An arginine on a loop of the target, a tail fiber assembly protein, was the most distinctive residue of the site, meeting both aromatic and acidic side chains of an antibody Fv. All structures and binding outcomes described here were predicted by computation rather than measured.

Target sequence: MNYFEATQSAYTRTPVRLPEWGDGKYVFWGTLNVPVVTTDESGVESESYEEYSGLCLSDGGGVSPYIATEEESISSDWSVI

Starting Fv: VH: QVQLQESGPGLVKPSETLSLTCTVSGFLSYNDFYHWVRQAPGKGLEWLGVIDVDGDTGYNTPFTSRLTISVDTSKNQFSLKLSSVTAADTAVYYCARDREFDGLHWGQGTLVTVSS VL: EIVLTQSPDFQSVTPKEKVTITCRASQSIEGFRHWYQQKPDQSPKLLIKHVSQLVSGIPSRFSGSGSGTDFTLTINSLEAEDAATYYCQQYNFWTSTFGQGTKLEIK

Folding the sequences together gives this model.
């Protein structure tokens, strides 16, 4: 399937992967608490957390927001798990 | 660490409805899937069904006419109702959480006996 | 419906021996595949996730492998505390199945 079809599969709760990823690396639709760094008028940085909803990558080391590379976004080799 | 705890009557009469609740010590998460699994004495694991926080379910085919799984996100609970029980439904009932498709983490289980 | 068949159903083994448990699916598996350990009077415990990934805190003598319709759990140099029943699982979207279990006993 192409990348658009893969994102629709993930959105409907069916995770997807590329063949080269092997077992345990996959994209799913989920929510995460991500750190957001803000800078005040004095230039002081602070860290807070915001809820992210969208494509998530699980890669065996953790879960993070998924941003496709150019190669991944044009691939037609996406499959369901 | 998140804990899961099954609760409900340990004895149910034949033809009645078995009703159990699982309480999750944290909050229910959109990323996670909440399962019921049972184990008859001396037997293997039998998957019953799954629910997500939106209330979408999947059921094991033999149970589709008798089984209802529900969720209450305000109480961090999900529940099982199994209608028209017989002695064959005597088992330890487990609730479990599948976090982000990484496999099941199980509650301690509760024995339910179906007997007159 | 996918049926998972484990082999063997039962095995009595000597400590330090290598044990291999096979899970075979009745058709091609499109889903996540895991292994669980259950000791007497305990809940099952996740042992290996995604065929081959050892769960944190599980001893390195456990390993998993497989592809297609078959996947295996290997215990290298069995310890006495490994006496348990082992279950494979397949999770395919909104369905799941377990193998019938493999009971290991220590001689």
């Amino acid at each position: 399937m192409n990348y658009f079809e893969a994102t629709q599969s993930a959105y409907t709760r069916t995770p997807v992967r590329l063949p080269e990823w092997g077992d345990g690396k996959y994209v799913f639709w989920g929510t995460l608490n991500v750190p957001v760094v803000t800078t005040d008028e004095s230039g002081v940085e602070s860290e807070s957390y915001e809820e992210y909803s969208g494509l998530c990558l699980s890669d065996g080391g953790g879960v993070s927001p998924y941003i496709a590379t150019e190669e991944e976004s044009i691939s037609s080799d996406w499959s369901v798990i | 660490q998140v804990q899961l705890q099954e609760s409900g009557p340990g004895l149910v009469k034949p033809s009645e409805t078995l009703s159990l609740t699982c309480t999750v010590s944290g909050f229910l998460s959109y990323n996670d899937f909440y399962h019921w699994v049972r184990q008859a004495p001396g037997k293997g694991l039998e998957w019953l069904g799954v629910i997500d926080v939106d209330g979408d379910t999947g059921y094991n085919t033999p149970f589709t006419s008798r089984l209802t799984i529900s969720v209450d996100t305000s109480k961090n609970q999900f529940s099982l109702k199994l209608s028209s029980v017989t002695a064959a439904d005597t088992a330890v009932y487990y609730c479990a959480r599948d976090r982000e498709f990484d496999g099941l983490h199980w509650g301690q289980g509760t024995l339910v006996t179906v007997s007159s | 419906e996918i049926v998972l068949t484990q082999s063997p159903d039962f095995q009595s083994v000597t400590p330090k021996e290598k044990v291999t448990i096979t899970c075979r699916a009745s058709q091609s598996i499109e889903g996540f595949r895991h292994w669980y350990q259950q000791k007497p009077d305990q809940s099952p415990k996740l042992l290996i996730k995604h065929v081959s990934q050892l769960v944190s805190g599980i001893p390195s003598r456990f390993s998993g492998s497989g592809s297609g319709t078959d996947f295996t759990l290997t215990i290298n140099s069995l310890e006495a505390e490994d006496a348990a029943t082992y279950y494979c699982q397949q999770y395919n979207f909104w369905t799941s199945t377990f193998g019938q279990g493999t009971k290991l006993e220590i001689k």

Residues were numbered sequentially along each chain. The arginine, target Arg13, formed a salt bridge with heavy Asp52 and lay against heavy Tyr30 and Phe33. Heavy Phe101 and light Phe32 shared a patch formed by target Pro15 and Tyr26, while light Arg33 paired with target Asp23. Each variant was made from, and compared with, the parent sequence, meaning the best design up to that point.

The predicted binding verdict on heavy N31Y was a large decline. In CDR-H1, Asn31 had hydrogen-bonded to the backbone of target Thr31, and the variant could not be placed reliably. A bulky ring probably could not reproduce the close approach of a short amide.

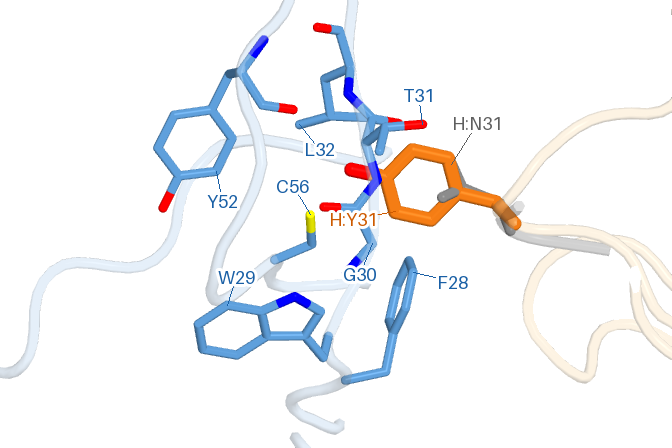
Heavy N31Y is overlaid on the parent pose near target Gly30 and Thr31, with the old side chain gray, the new one orange and target residues blue. Each close-up shows one of several predicted models, with close polar atoms joined by dashes; only those that persist from model to model count as bonds in the text.

Benchmarked against the parent sequence, heavy K-for-Y variant Y30K ranked far lower for predicted binding. Tyr30 had rested against target Arg13, Trp29 and Gly30, with a backbone hydrogen bond to Arg13. No dependable pose emerged with lysine, whose positive charge may have been unwelcome beside the arginine.

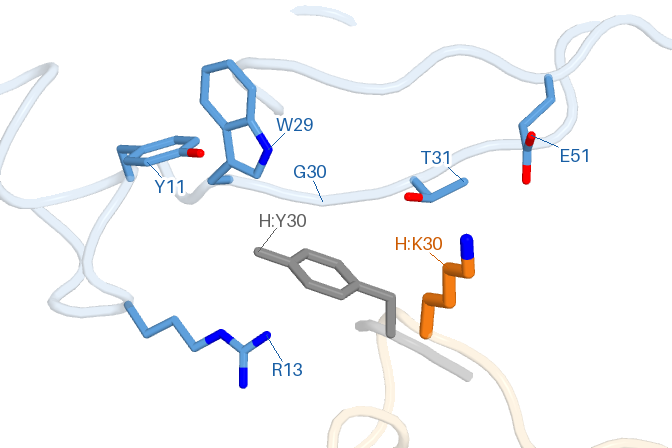
Heavy Y30K is shown with target Arg13, Trp29 and Gly30.

Computed affinity for heavy E100V, in CDR-H3, improved, and the mutation was carried forward. Like glutamate, valine touched target Phe28 and made a backbone hydrogen bond to target Tyr26, so the local contacts did not explain the gain. Elsewhere, light Glu30 gained a backbone hydrogen bond to target Arg17, light His50 reached target Asp23, and the backbone bond with target Ile81 passed from light Gly31 to light Phe93.

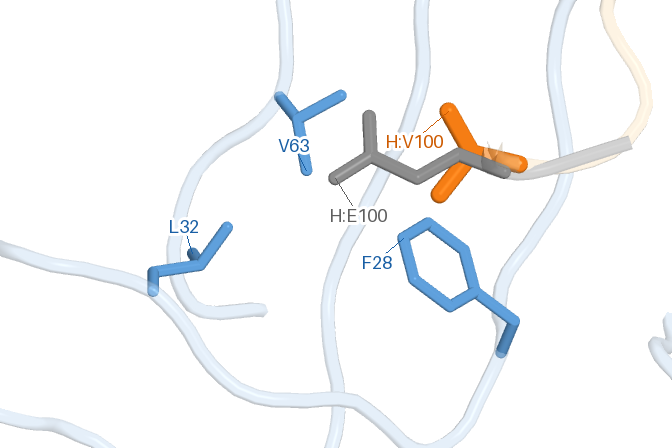
Heavy E100V is shown with target Phe28, Leu32 and Val63.

With light F32V and N92S in place, the binder fell far short of the parent sequence in modelled binding. Phe32 in CDR-L1 had covered target Pro15, Tyr26 and Ile81, whereas valine only grazed Ile81. Asn92 in CDR-L3 had brushed target Val80 and Ile81, and serine brushed Ile81 alone. Lost aromatic packing was the likelier cause, although the mutations were not separated.

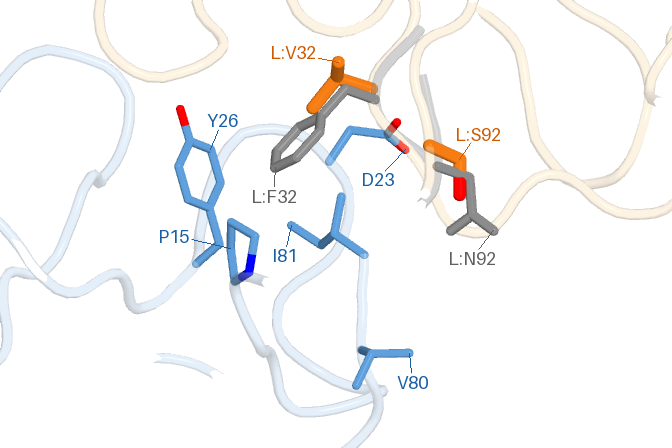
Light F32V and N92S are shown with target Pro15, Tyr26, Val80 and Ile81.

Predicted engagement of the target by the light G31L variant waned sharply. Gly31 had made only glancing contact with target Arg17, Asp23 and Ile81, and the variant's position was uncertain. Leucine may have crowded this space or disfavored a loop shape available to glycine.

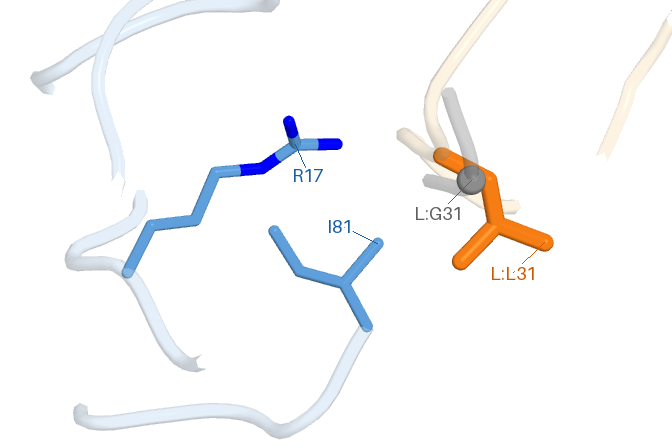
Light G31L is overlaid on the parent pose near target Arg17 and Ile81.

When light R33E was applied, expected binding went down steeply. Arg33 in CDR-L1 had formed the salt bridge with target Asp23, and no reliable complex was obtained with glutamate. The charge reversal presumably turned attraction into repulsion.

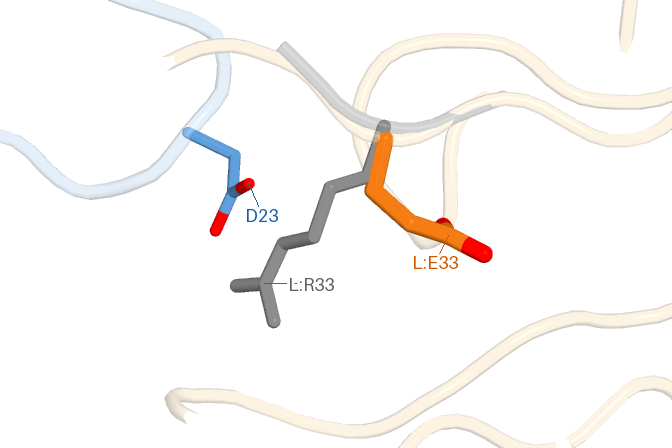
Light R33E is overlaid on the parent pose near target Asp23.

The verdict on heavy Y30S with V100Y was that predicted binding held about steady, and the parent sequence was retained. Ser30 kept the backbone hydrogen bond to target Arg13 but gave up the ring's packing. Tyr100 kept the backbone bond to target Tyr26 and extended its contacts from Phe28 to Leu32 and Val63, while light His50 gained a hydrogen bond to target Tyr26. Gains and losses may have cancelled.

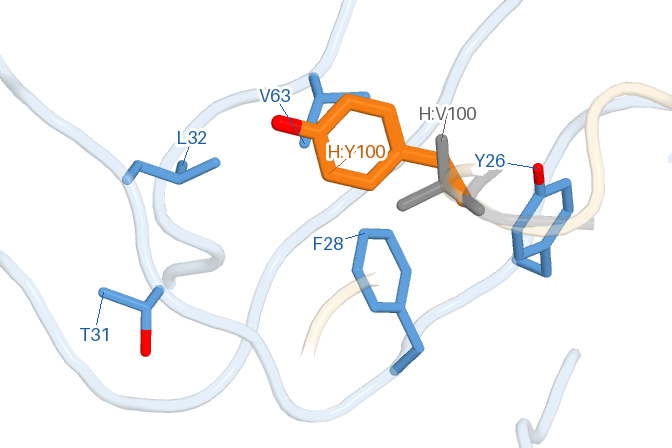
Heavy V100Y is shown with target Tyr26, Phe28, Leu32 and Val63.

Compared with the parent sequence, the light V51H variant ranked much lower for computed binding. Val51 in CDR-L2 had sat against target Asp23, and the histidine variant had no well-defined pose. The larger ring may have fitted poorly near the salt bridge from that aspartate to light Arg33.

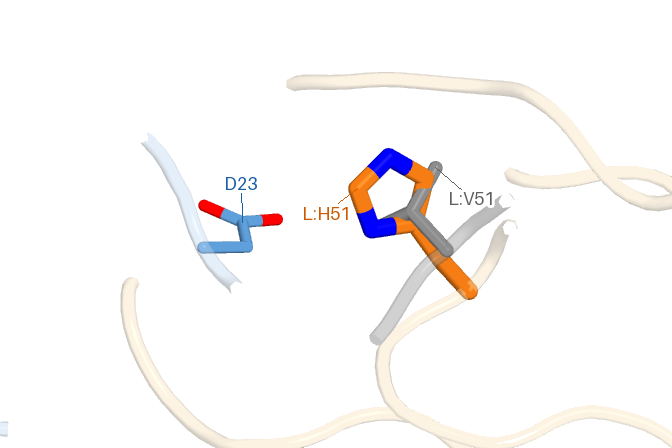
Light V51H is shown with target Asp23.

Predicted affinity for light E30W was severely compromised. Glu30 in CDR-L1 had made a backbone hydrogen bond to target Arg17, and the variant could not be positioned with confidence. Tryptophan added bulk and removed a negative charge near that arginine, either of which could have mattered.

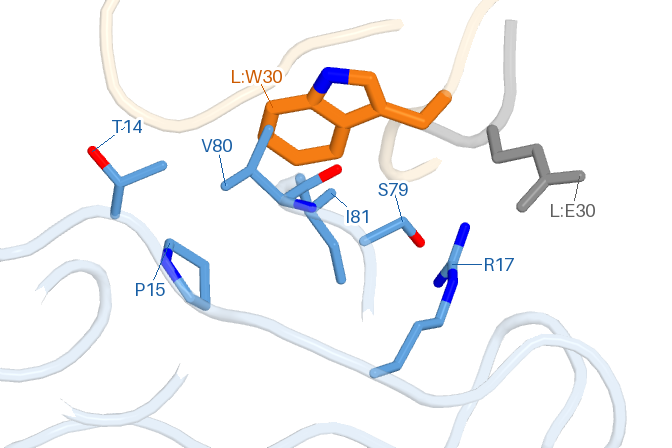
Light E30W is overlaid on the parent pose near target Pro15, Arg17 and Ile81.

Carrying heavy N31H and D54Q, the binder greatly underperformed the parent sequence in predicted binding. Asn31 had bonded to the backbone of target Thr31, and Asp54 in CDR-H2 had lightly touched target Arg13. The new contacts were unresolved. The result was consistent with a ring again fitting poorly at heavy position 31, but D54Q could also have contributed.

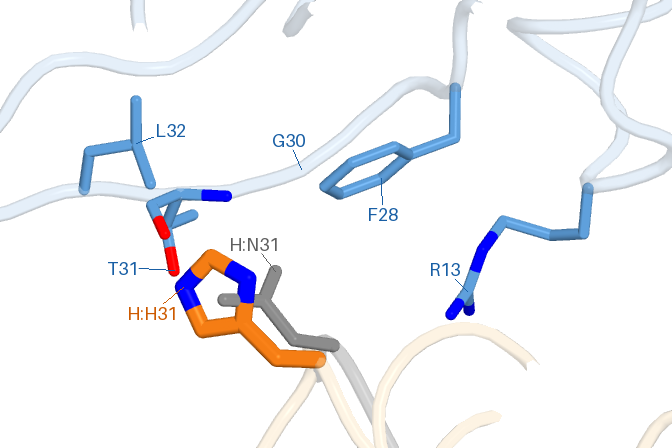
Heavy N31H is overlaid on the parent pose near target Gly30, Thr31 and Leu32.

Modelled engagement of the target by the light F93Q variant intensified, and it became the parent sequence. In CDR-L3, glutamine preserved phenylalanine's contact with target Thr14 and its backbone hydrogen bond with Ile81, and added packing against target Val80 and Ile81. Light Glu30 lost its backbone bond to target Arg17. A flexible polar side chain may have followed the end of the target chain better than a rigid ring.

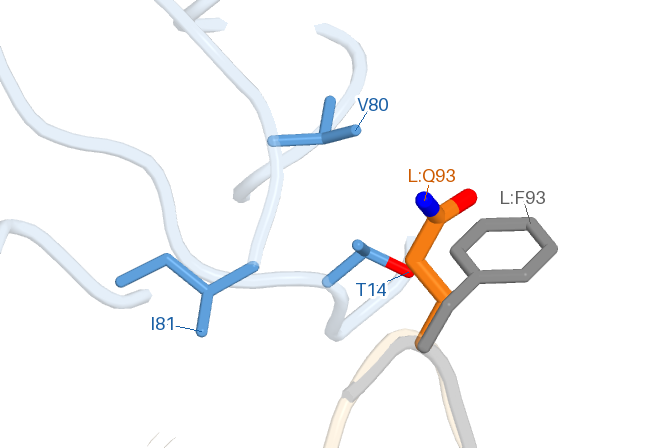
Light F93Q is shown with target Thr14, Val80 and Ile81.

When heavy N31H and F101I were introduced, predicted binding dropped greatly. Asn31 had supplied the bond to target Thr31, and Phe101 in CDR-H3 had spanned target Pro15, Tyr26 and Phe28. The variant gave no trustworthy pose. Isoleucine probably covered that patch less well, but N31H had already appeared in a much weaker prediction, so the loss could not be assigned.

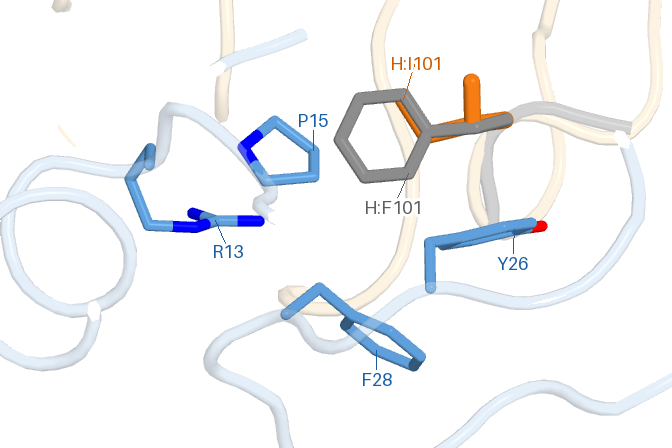
Heavy F101I is overlaid on the parent pose near target Pro15, Tyr26 and Phe28.

The computed binding verdict on heavy V100E with D102E was an improvement, and both were carried forward. Glu100, the starting residue, made the same contacts with target Tyr26 and Phe28 as valine. Glu102 lost aspartate's hydrogen bond to target Tyr26 and only skimmed Tyr26 and Ser58. Elsewhere, heavy Asp54 gained a salt bridge with target Arg13, and light Trp94 lost a hydrogen bond to target Thr14. The mutated residues' contacts did not account for the gain, which may have reflected a wider adjustment of the interface.

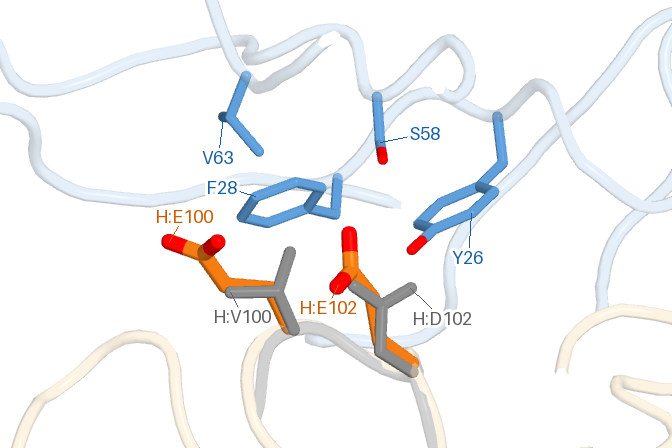
Heavy V100E and D102E are shown with target Tyr26, Phe28 and Ser58.

Set against the parent sequence, the heavy F101V variant ranked far lower for predicted binding. Phe101 had lain across target Pro15, Tyr26 and Phe28, and no secure placement was found with valine. This single mutation suggested that a small branched side chain could not replace an aromatic face against those rings.

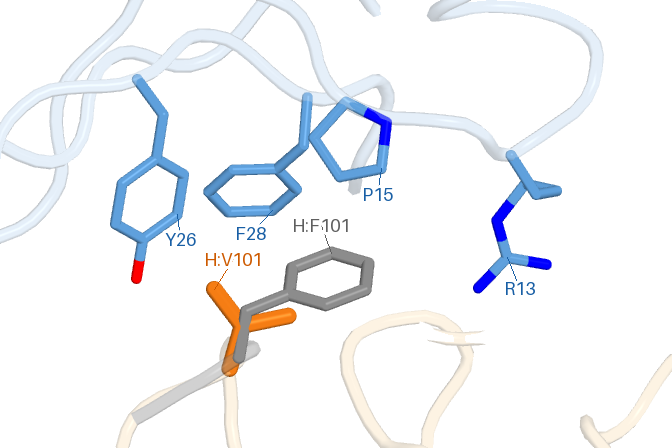
Heavy F101V is overlaid on the parent pose near target Pro15, Tyr26 and Phe28.

Expected affinity for heavy F33L was essentially unaltered, and the mutation was not kept. Phe33 in CDR-H1 had leaned on target Arg13, whereas leucine made no consistent target contact. That packing appeared dispensable, perhaps because other residues also held the arginine.

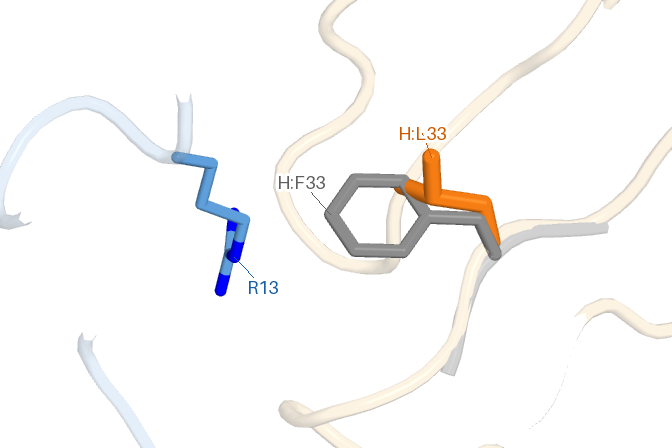
Heavy F33L is shown with target Arg13.

The best design overall differed from the start by light F93Q and heavy D102E, heavy position 100 having returned to glutamate. It ranked far above the start for predicted binding, and its interface was modelled with confidence.

Final Fv: VH: QVQLQESGPGLVKPSETLSLTCTVSGFLSYNDFYHWVRQAPGKGLEWLGVIDVDGDTGYNTPFTSRLTISVDTSKNQFSLKLSSVTAADTAVYYCARDREFEGLHWGQGTLVTVSS VL: EIVLTQSPDFQSVTPKEKVTITCRASQSIEGFRHWYQQKPDQSPKLLIKHVSQLVSGIPSRFSGSGSGTDFTLTINSLEAEDAATYYCQQYNQWTSTFGQGTKLEIK

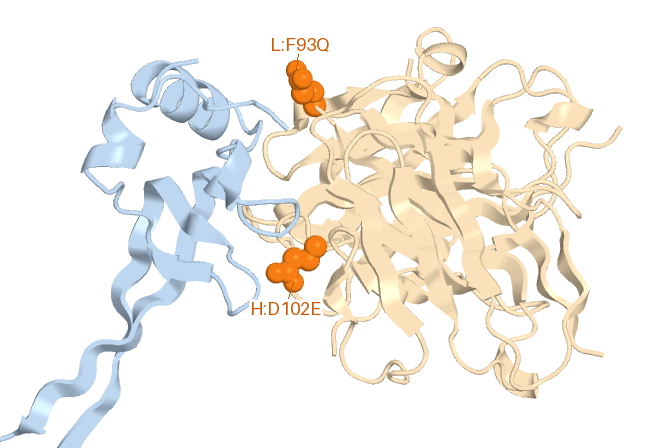
The final complex is shown with the target pale blue, the binder pale orange and the side chains that differ from the start as orange spheres.

Taken together, the predictions favored aromatic rings at heavy 101 and probably light 32, over target Pro15 and Tyr26, and a short amide at heavy 31 for the backbone of target Thr31. They also favored complementary charges: light Arg33 met target Asp23, and in the final model light Glu30 met target Arg17 while heavy Asp52 and Asp54 met target Arg13. Glutamine was preferred to phenylalanine at light 93, beside target Val80 and Ile81. Heavy Glu102 was favored in combination with Glu100, although heavy 100 kept its backbone bond to target Tyr26 with varied side chains. Heavy 33 accepted leucine, and heavy 30 accepted serine when accompanied by Tyr100. The changes to avoid were lysine at heavy 30, an acid at light 33, small branched replacements for the central phenylalanines, and added bulk at heavy 31 or light 30, 31 and 51.